The target is a type II toxin-antitoxin system RelE/ParE family toxin from Geobacteraceae.

Target sequence: MSKEIVFLGDSREKLRDFPDETKICMGHALRTAQEGGKAFNAKPIKGIGGGATVIEICDNHDGNTYRVMYTVKIGSKLYVLHAFQKKSKKGIETPKPEIEIVKIRLKKAKELALEEQI

Starting nanobody: DVQLVESGGGLVHPGGSLRLSCAASGRTFSIYMMGWFRQAPGKDREFVAAIHWIVGRTYYADSVQGRFTISRDNDKNSVYLQMNSLKPEDTAVYYCAAELDPYAYLAGEDLIYWGRGTQVTVSS

In silico complex, binder last:
Amino acid sequence: MSKEIVFLGDSREKLRDFPDETKICMGHALRTAQEGGKAFNAKPIKGIGGGATVIEICDNHDGNTYRVMYTVKIGSKLYVLHAFQKKSKKGIETPKPEIEIVKIRLKKAKELALEEQI
Amino acid sequence: DVQLVESGGGLVHPGGSLRLSCAASGRTFSIYMMGWFRQAPGKDREFVAAIHWIVGRTYYADSVQGRFTISRDNDKNSVYLQMNSLKPEDTAVYYCAAELDPYAYLAGEDLIYWGRGTQVTVSS
Repeated sequence: MSKEIVFLGDSREKLRDFPDETKICMGHALRTAQEGGKAFNAKPIKGIGGGATVIEICDNHDGNTYRVMYTVKIGSKLYVLHAFQKKSKKGIETPKPEIEIVKIRLKKAKELALEEQI
Repeated sequence: DVQLVESGGGLVHPGGSLRLSCAASGRTFSIYMMGWFRQAPGKDREFVAAIHWIVGRTYYADSVQGRFTISRDNDKNSVYLQMNSLKPEDTAVYYCAAELDPYAYLAGEDLIYWGRGTQVTVSS
């Protein structure tokens, strides 16, 4: 049974603005996650969410890096927390401002999952 | 199902090169991603490189970026890993892996298939 996907904040609109080839790559990765797997170009992000796992999908296109952050272990749904373009290829870590957005939206995802259970 | 056969492993001196090959057979039309993972003795299997089968986009672990190049030949259902500037730290069993398109896989199939692995040893 595929998990329902929920886009938080502006993550859907940001993803829609990615280059077409990047959207294909991200779409396959997100669908794999809905089926209970994890795409080869996705990895857990350490230091976020306590007990909740946040996973980052990465794609490079035309000198730019694109990232999508999601989680699958909060309630019954897959929550897309953030989508953004990282301008620098140096440094593999997500910039701190983007991490703060992820943390805020992870809190929202936890609230939504709790409300679903009540 | 998908079957994967690796070849090209061996013993090489530091700074040397090797080219790994992986041929896929079976339901290969359902593959959307192929790649390489490696496992050194006593360590967890780790991602090395991947290529998106449809788009051709490549992905690399930081530890191999700039030294390894993944490529594909869709007509032969094969992927290759060109490994340059090899270091002793690259010593491991290298596994080919394939991910099936989640829109095309059949009930009862796994989402991921693995080869048997090929040994790469970098030593003086």

All structures and effects on binding here are a prediction model's plausible guesses, not measurements.

Problem: What do F29S/E99Q, in the binder's CDR1 and CDR3, do to the starting design?

Solution: Predicted binding improves, and this becomes the current lead. Binder position 29 makes no steady contact either way. Gln99, like Glu99, rests on target Ala39 and Phe40 and hydrogen bonds to the Phe40 backbone, but also bonds to the backbone of target Lys38. An amide can donate hydrogen bonds as well as accept them, which may suit this loop.

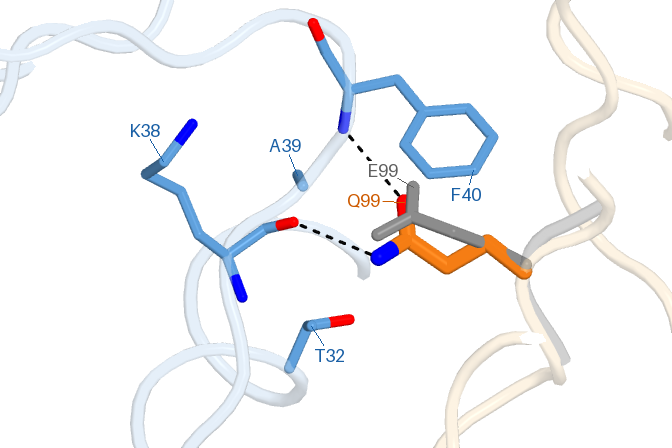
E99Q is shown with the old side chain gray, the new one orange, and target Thr32, Lys38, Ala39 and Phe40 blue. The close-ups each come from a single predicted structure, whose polar contacts are dashed; only those that persist from model to model count as bonds in the text.

Problem: How does R57N/P102T, in CDR2 and CDR3, fare?

Solution: Predicted affinity falls sharply. Asn57 hydrogen bonds to target Asp59 and the Asn60 backbone, but lacks Arg57's salt bridges to target Glu21 and Asp59 and its hold on His61. Binder Thr102 still touches target Arg31, trading Thr32 for Glu35. Losing a positive charge beside acidic residues is a likely cost, though neither edit is tested alone.

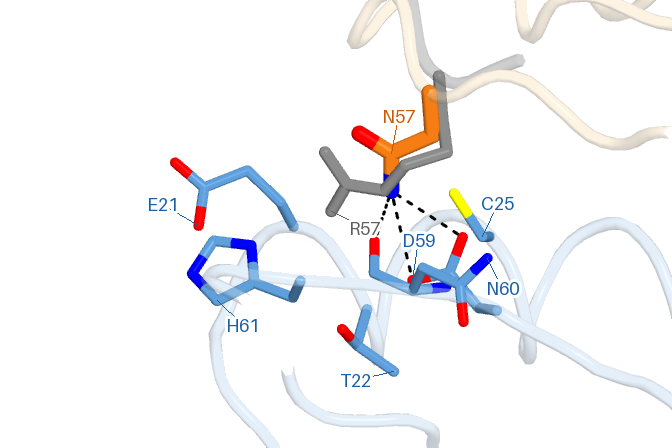
R57N is shown with target Glu21, Cys25, Asp59, Asn60 and His61.

Problem: What follows from Y103R in CDR3?

Solution: It outperforms the current lead in silico and is kept. Tyr103 lay against target His28 and Arg31, whereas Arg103 touches only Arg31, a like charge. The benefit may be indirect: binder Asp101 now hydrogen bonds to target His28, and binder Pro102 moves from target Thr32 to Glu35.

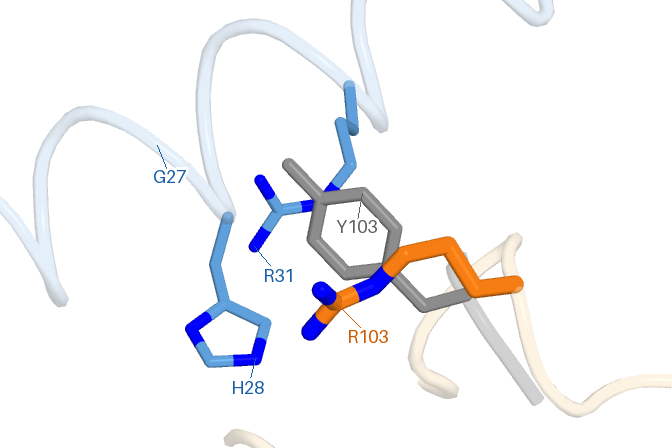
Y103R is shown with target Gly27, His28 and Arg31.

Problem: Staying in CDR3, what about Q99I/A104G?

Solution: The pair is predicted to destabilize the complex greatly, and the binder cannot be placed reliably. Isoleucine's side chain cannot reproduce Gln99's hydrogen bonds to the target backbone. Binder Ala104 had no steady contact, though glycine might loosen the loop.

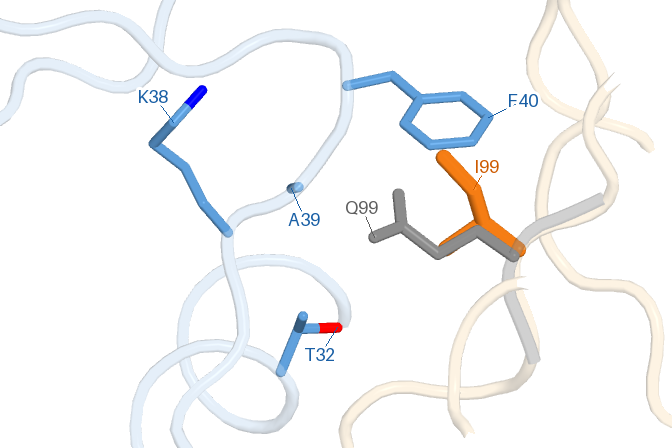
Q99I is overlaid on the earlier pose, with target Lys38, Ala39 and Phe40.

Problem: Suppose a CDR1 ring goes and the CDR3 tyrosine returns, as Y32S/R103Y?

Solution: This variant is predicted to bind far more weakly. Binder Tyr32 lay against target His28 and hydrogen bonded to target Thr32, while serine only grazes His28. Tyr103 regains its old contacts, but binder Asp101 lets go of target His28. Both edits may disturb the fit around that histidine.

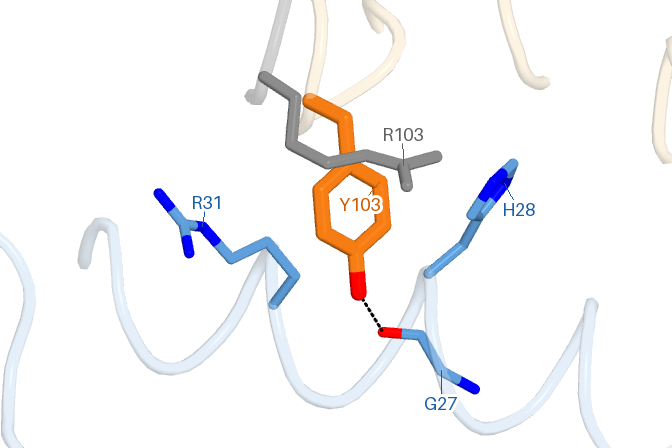
R103Y is shown with target Gly27, His28 and Arg31.

Problem: What happens with G35R, at the end of CDR1?

Solution: Predicted binding is greatly reduced, and no dependable pose emerges. Binder Gly35 just brushes target Phe40, which is surrounded by binder residues including Met33, Phe37 and Phe47. A long, charged side chain probably crowds this hydrophobic pocket.

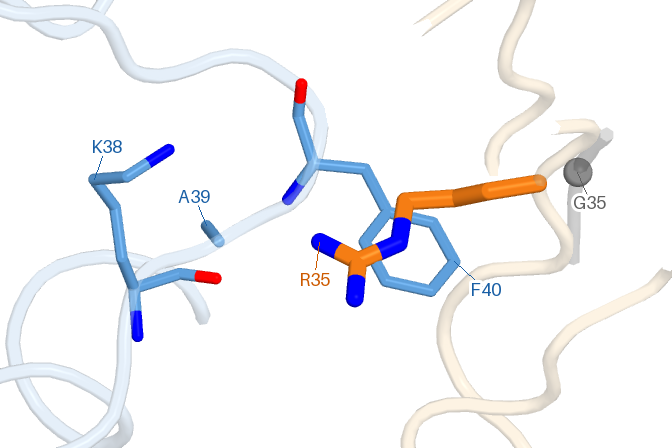
G35R is overlaid on the earlier pose, with target Lys38, Ala39 and Phe40.

Problem: How does the design respond to D110P in CDR3?

Solution: Predicted binding is essentially unchanged, so the current lead stays. Neither aspartate nor proline makes steady contact with the target, and the loop apparently tolerates the stiffer residue.

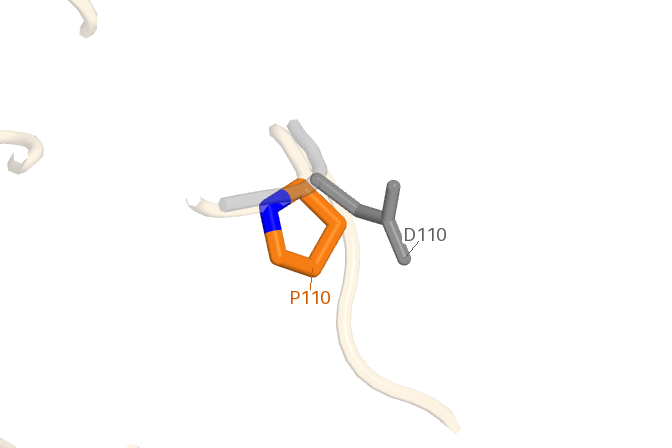
D110P is shown, with no target residue near enough to draw.

Problem: What does Q99I do by itself?

Solution: It underperforms badly in silico, again without a reliable pose, so the earlier collapse did not require A104G. This lead seems to depend on Gln99's hydrogen bonds to the backbone of target Lys38 and Phe40.

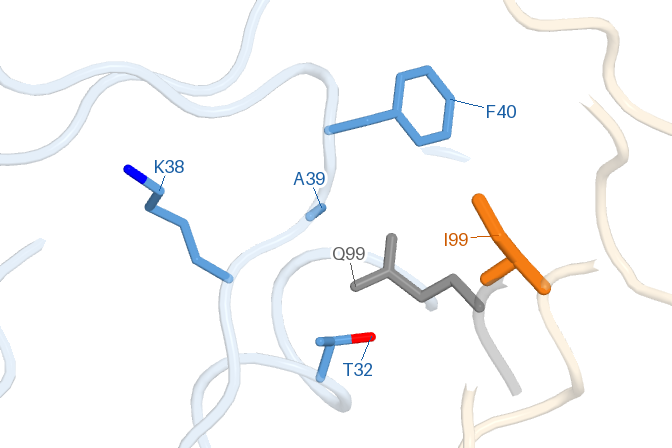
Q99I is shown with target Thr32, Lys38, Ala39 and Phe40.

Problem: Where does Y32T/D101N, spanning CDR1 and CDR3, take the design?

Solution: Predicted affinity falls. The binder's new threonine touches target His28 but lacks the tyrosine's hydrogen bond to target Thr32. Binder Asn101 makes no steady contact, and binder His52 also loses its bond to target His28. A thinner polar network on this helix plausibly explains the drop.

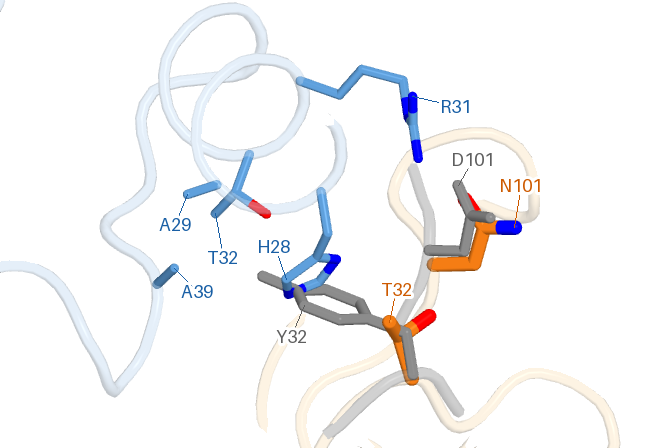
Y32T/D101N is shown with target His28, Arg31 and Thr32.

Problem: What if Q99E restores the original glutamate?

Solution: Predicted binding is much reduced. Glu99 still rests on target Ala39 and Phe40, but the backbone hydrogen bonds disappear. Since the side chains are similar in size, charge and hydrogen bonding probably make the difference, supporting a role for E99Q in the first step.

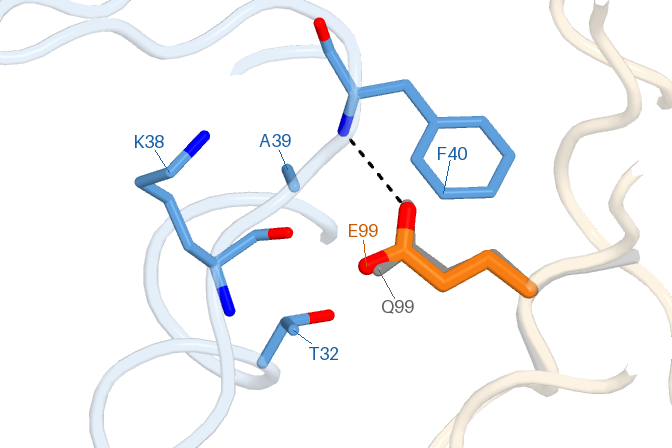
Q99E is shown with target Thr32, Lys38, Ala39 and Phe40.

Problem: How does M33E/Q99I, which adds an acid to CDR1, compare?

Solution: It is predicted to bind far more weakly. Both new residues still touch target Phe40, and binder Glu33 bonds to its backbone. However, Gln99's hydrogen bonds and Met33's contact with target Asn41 are gone, and a charge beside the hydrophobic pocket may be costly.

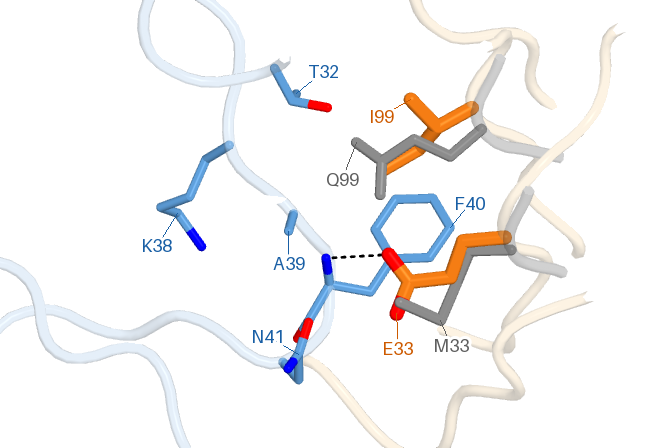
M33E/Q99I is shown with target Lys38, Ala39, Phe40 and Asn41.

Problem: And V55K/Q99I, which adds a lysine to CDR2?

Solution: Predicted affinity drops steeply, with no trustworthy placement of the binder. Its Val55 had nestled against target Glu21, Ile24 and Cys25. Because Q99I alone has a similar effect, this step says little about lysine.

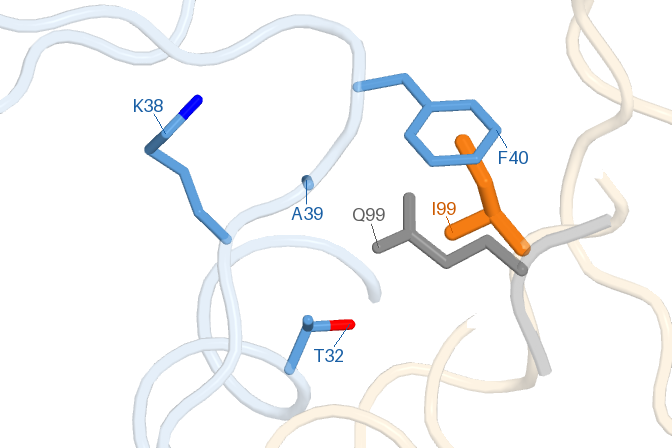
Q99I is overlaid on the earlier pose, with target Lys38, Ala39 and Phe40.

Problem: What comes of the nonpolar swaps I54M/V55A/P102V, across CDR2 and CDR3?

Solution: They are predicted to destabilize the complex severely, leaving the pose uncertain. Binder Ile54 only skimmed target His28, while binder Val55 and Pro102 sat toward opposite ends of that helix. Alanine may leave a gap, and losing proline may relax CDR3, but the effects cannot be separated.

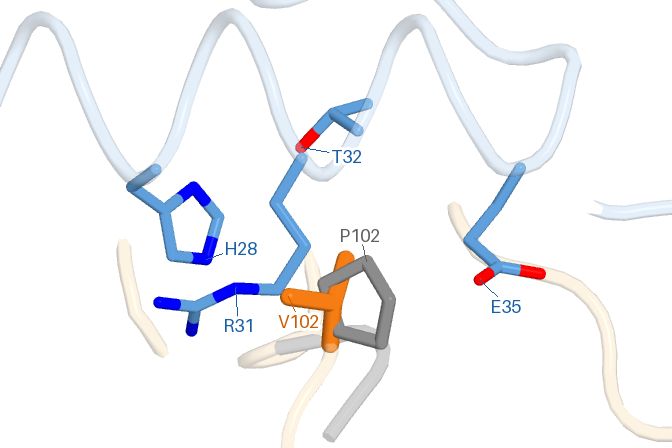
P102V is shown with target His28, Arg31, Thr32 and Glu35.

Problem: What is the effect of Y59T/D101M, in the same loops?

Solution: The variant underperforms in silico. Binder Thr59 still touches target Asn41 but lacks the tyrosine's hydrogen bond to target Asp59. Binder Met101 touches target His28 without the aspartate's bond. Packing alone seems a poor substitute for these polar contacts.

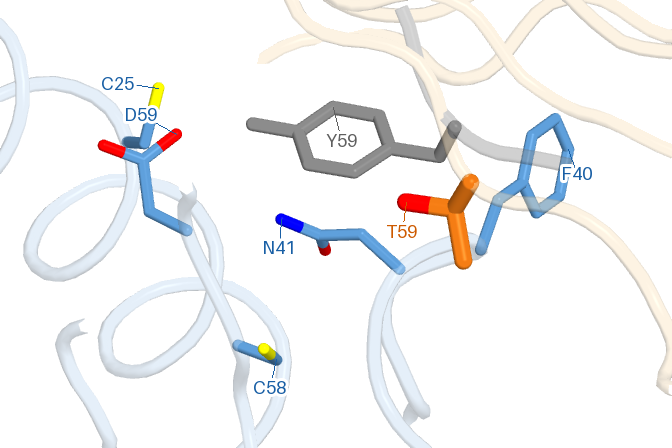
Y59T is shown with target Phe40, Asn41, Cys58 and Asp59.

Problem: What about placing charges in CDR2 and CDR3 with W53R/Y105R/I112E?

Solution: This design is predicted to bind more tightly and becomes the current lead. Binder Arg105 forms a salt bridge with target Glu35, whereas Tyr105 had no steady contact in the previous lead. Binder position 53 remains without a steady partner, and Glu112 hardly reaches target Phe40, which Ile112 pressed against. The salt bridge is an appealing explanation, but no edit is isolated.

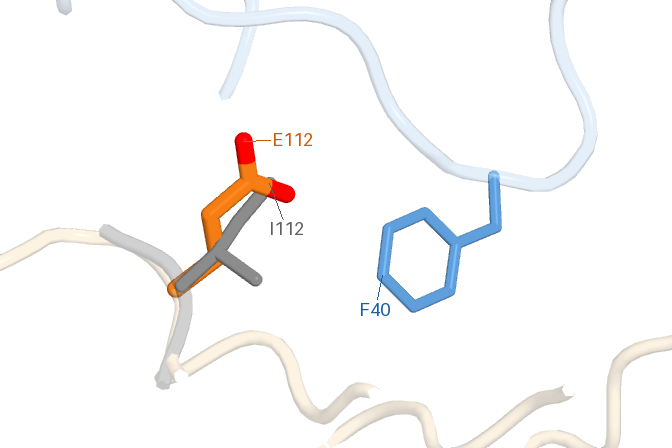
I112E is shown with target Phe40.

Problem: How does Q99I behave in this background?

Solution: Predicted binding is about unchanged, and the current lead keeps Gln99. Ile99 rests on target Ala39 and Phe40 without the backbone bonds, and binder Asp101 loses a salt bridge to target Arg31. The contacts do not explain this tolerance, though the newly adopted edits may steady the pose.

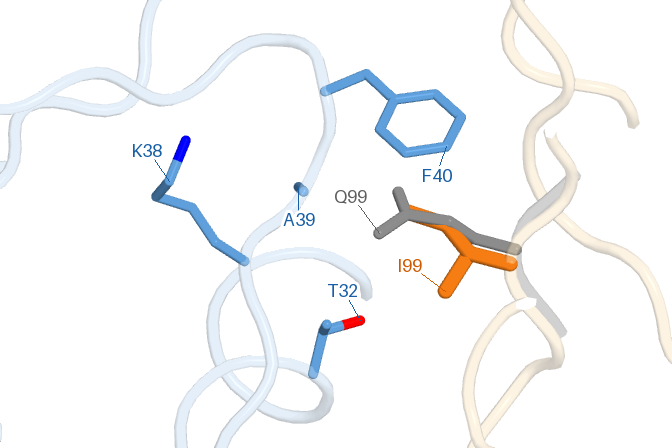
Q99I is shown with target Thr32, Lys38, Ala39 and Phe40.

Problem: What does H52T/Q99Y/R103E, in CDR2 and CDR3, bring?

Solution: Predicted affinity falls a long way, and the pose shifts. Binder Thr52 bonds to target Glu21, giving up His52's contacts with target Cys25 and His28. Binder Tyr99 touches target His28 and Phe40 without the backbone bonds. Binder Glu103 loses contact with target Arg31 despite its opposite charge. Any of these changes could contribute.

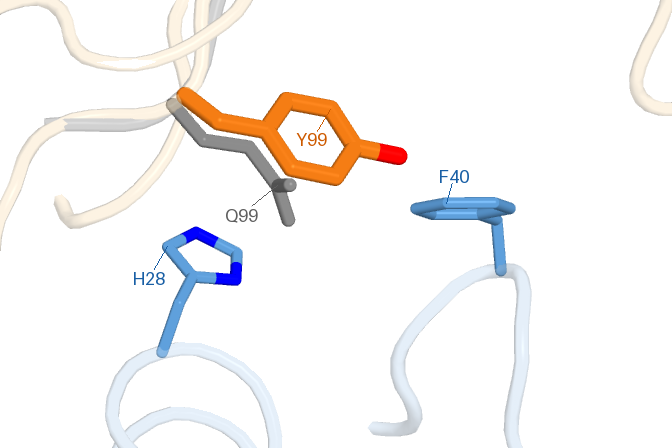
Q99Y is shown with target His28 and Phe40, the old binder overlaid on the new pose.

The best design carries F29S/W53R/E99Q/Y103R/Y105R/I112E. It far outperforms the start in silico, with a confidently predicted interface.

Final sequence: DVQLVESGGGLVHPGGSLRLSCAASGRTSSIYMMGWFRQAPGKDREFVAAIHRIVGRTYYADSVQGRFTISRDNDKNSVYLQMNSLKPEDTAVYYCAAQLDPRARLAGEDLEYWGRGTQVTVSS

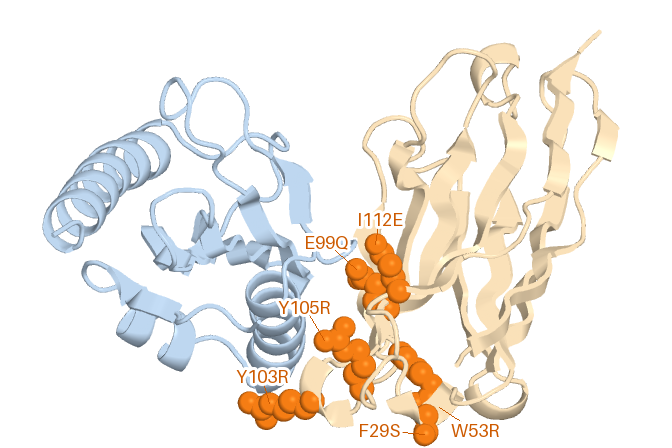
The final complex is shown with the target pale blue, the binder pale orange and the side chains that differ from the start as orange spheres.

The predictions favor a hydrophobic pocket for target Phe40, built from binder Met33, Phe37, Phe47, Ala50 and Ala97, with Gly35 left small. Beside it they favor binder Gln99, whose neutral amide bonds to the target backbone. Isoleucine there is tolerated only after W53R/Y105R/I112E.

Along the target helix, they favor hydrogen bonding side chains: binder Tyr32 for target Thr32, and binder His52 and Asp101 for target His28, with binder Val55 and Pro102 supplying nonpolar packing. The target's acids are met by arginines, binder Arg57 at Glu21 and Asp59 and binder Arg105 at Glu35, while binder Tyr59 also bonds to target Asp59. These preferences rest on combined edits, whereas arginine over tyrosine at binder position 103 is tested alone.

The predictions argue against crowding the pocket, putting glutamate at binder position 99, or giving up polar contacts to target His28, Glu21 and Asp59.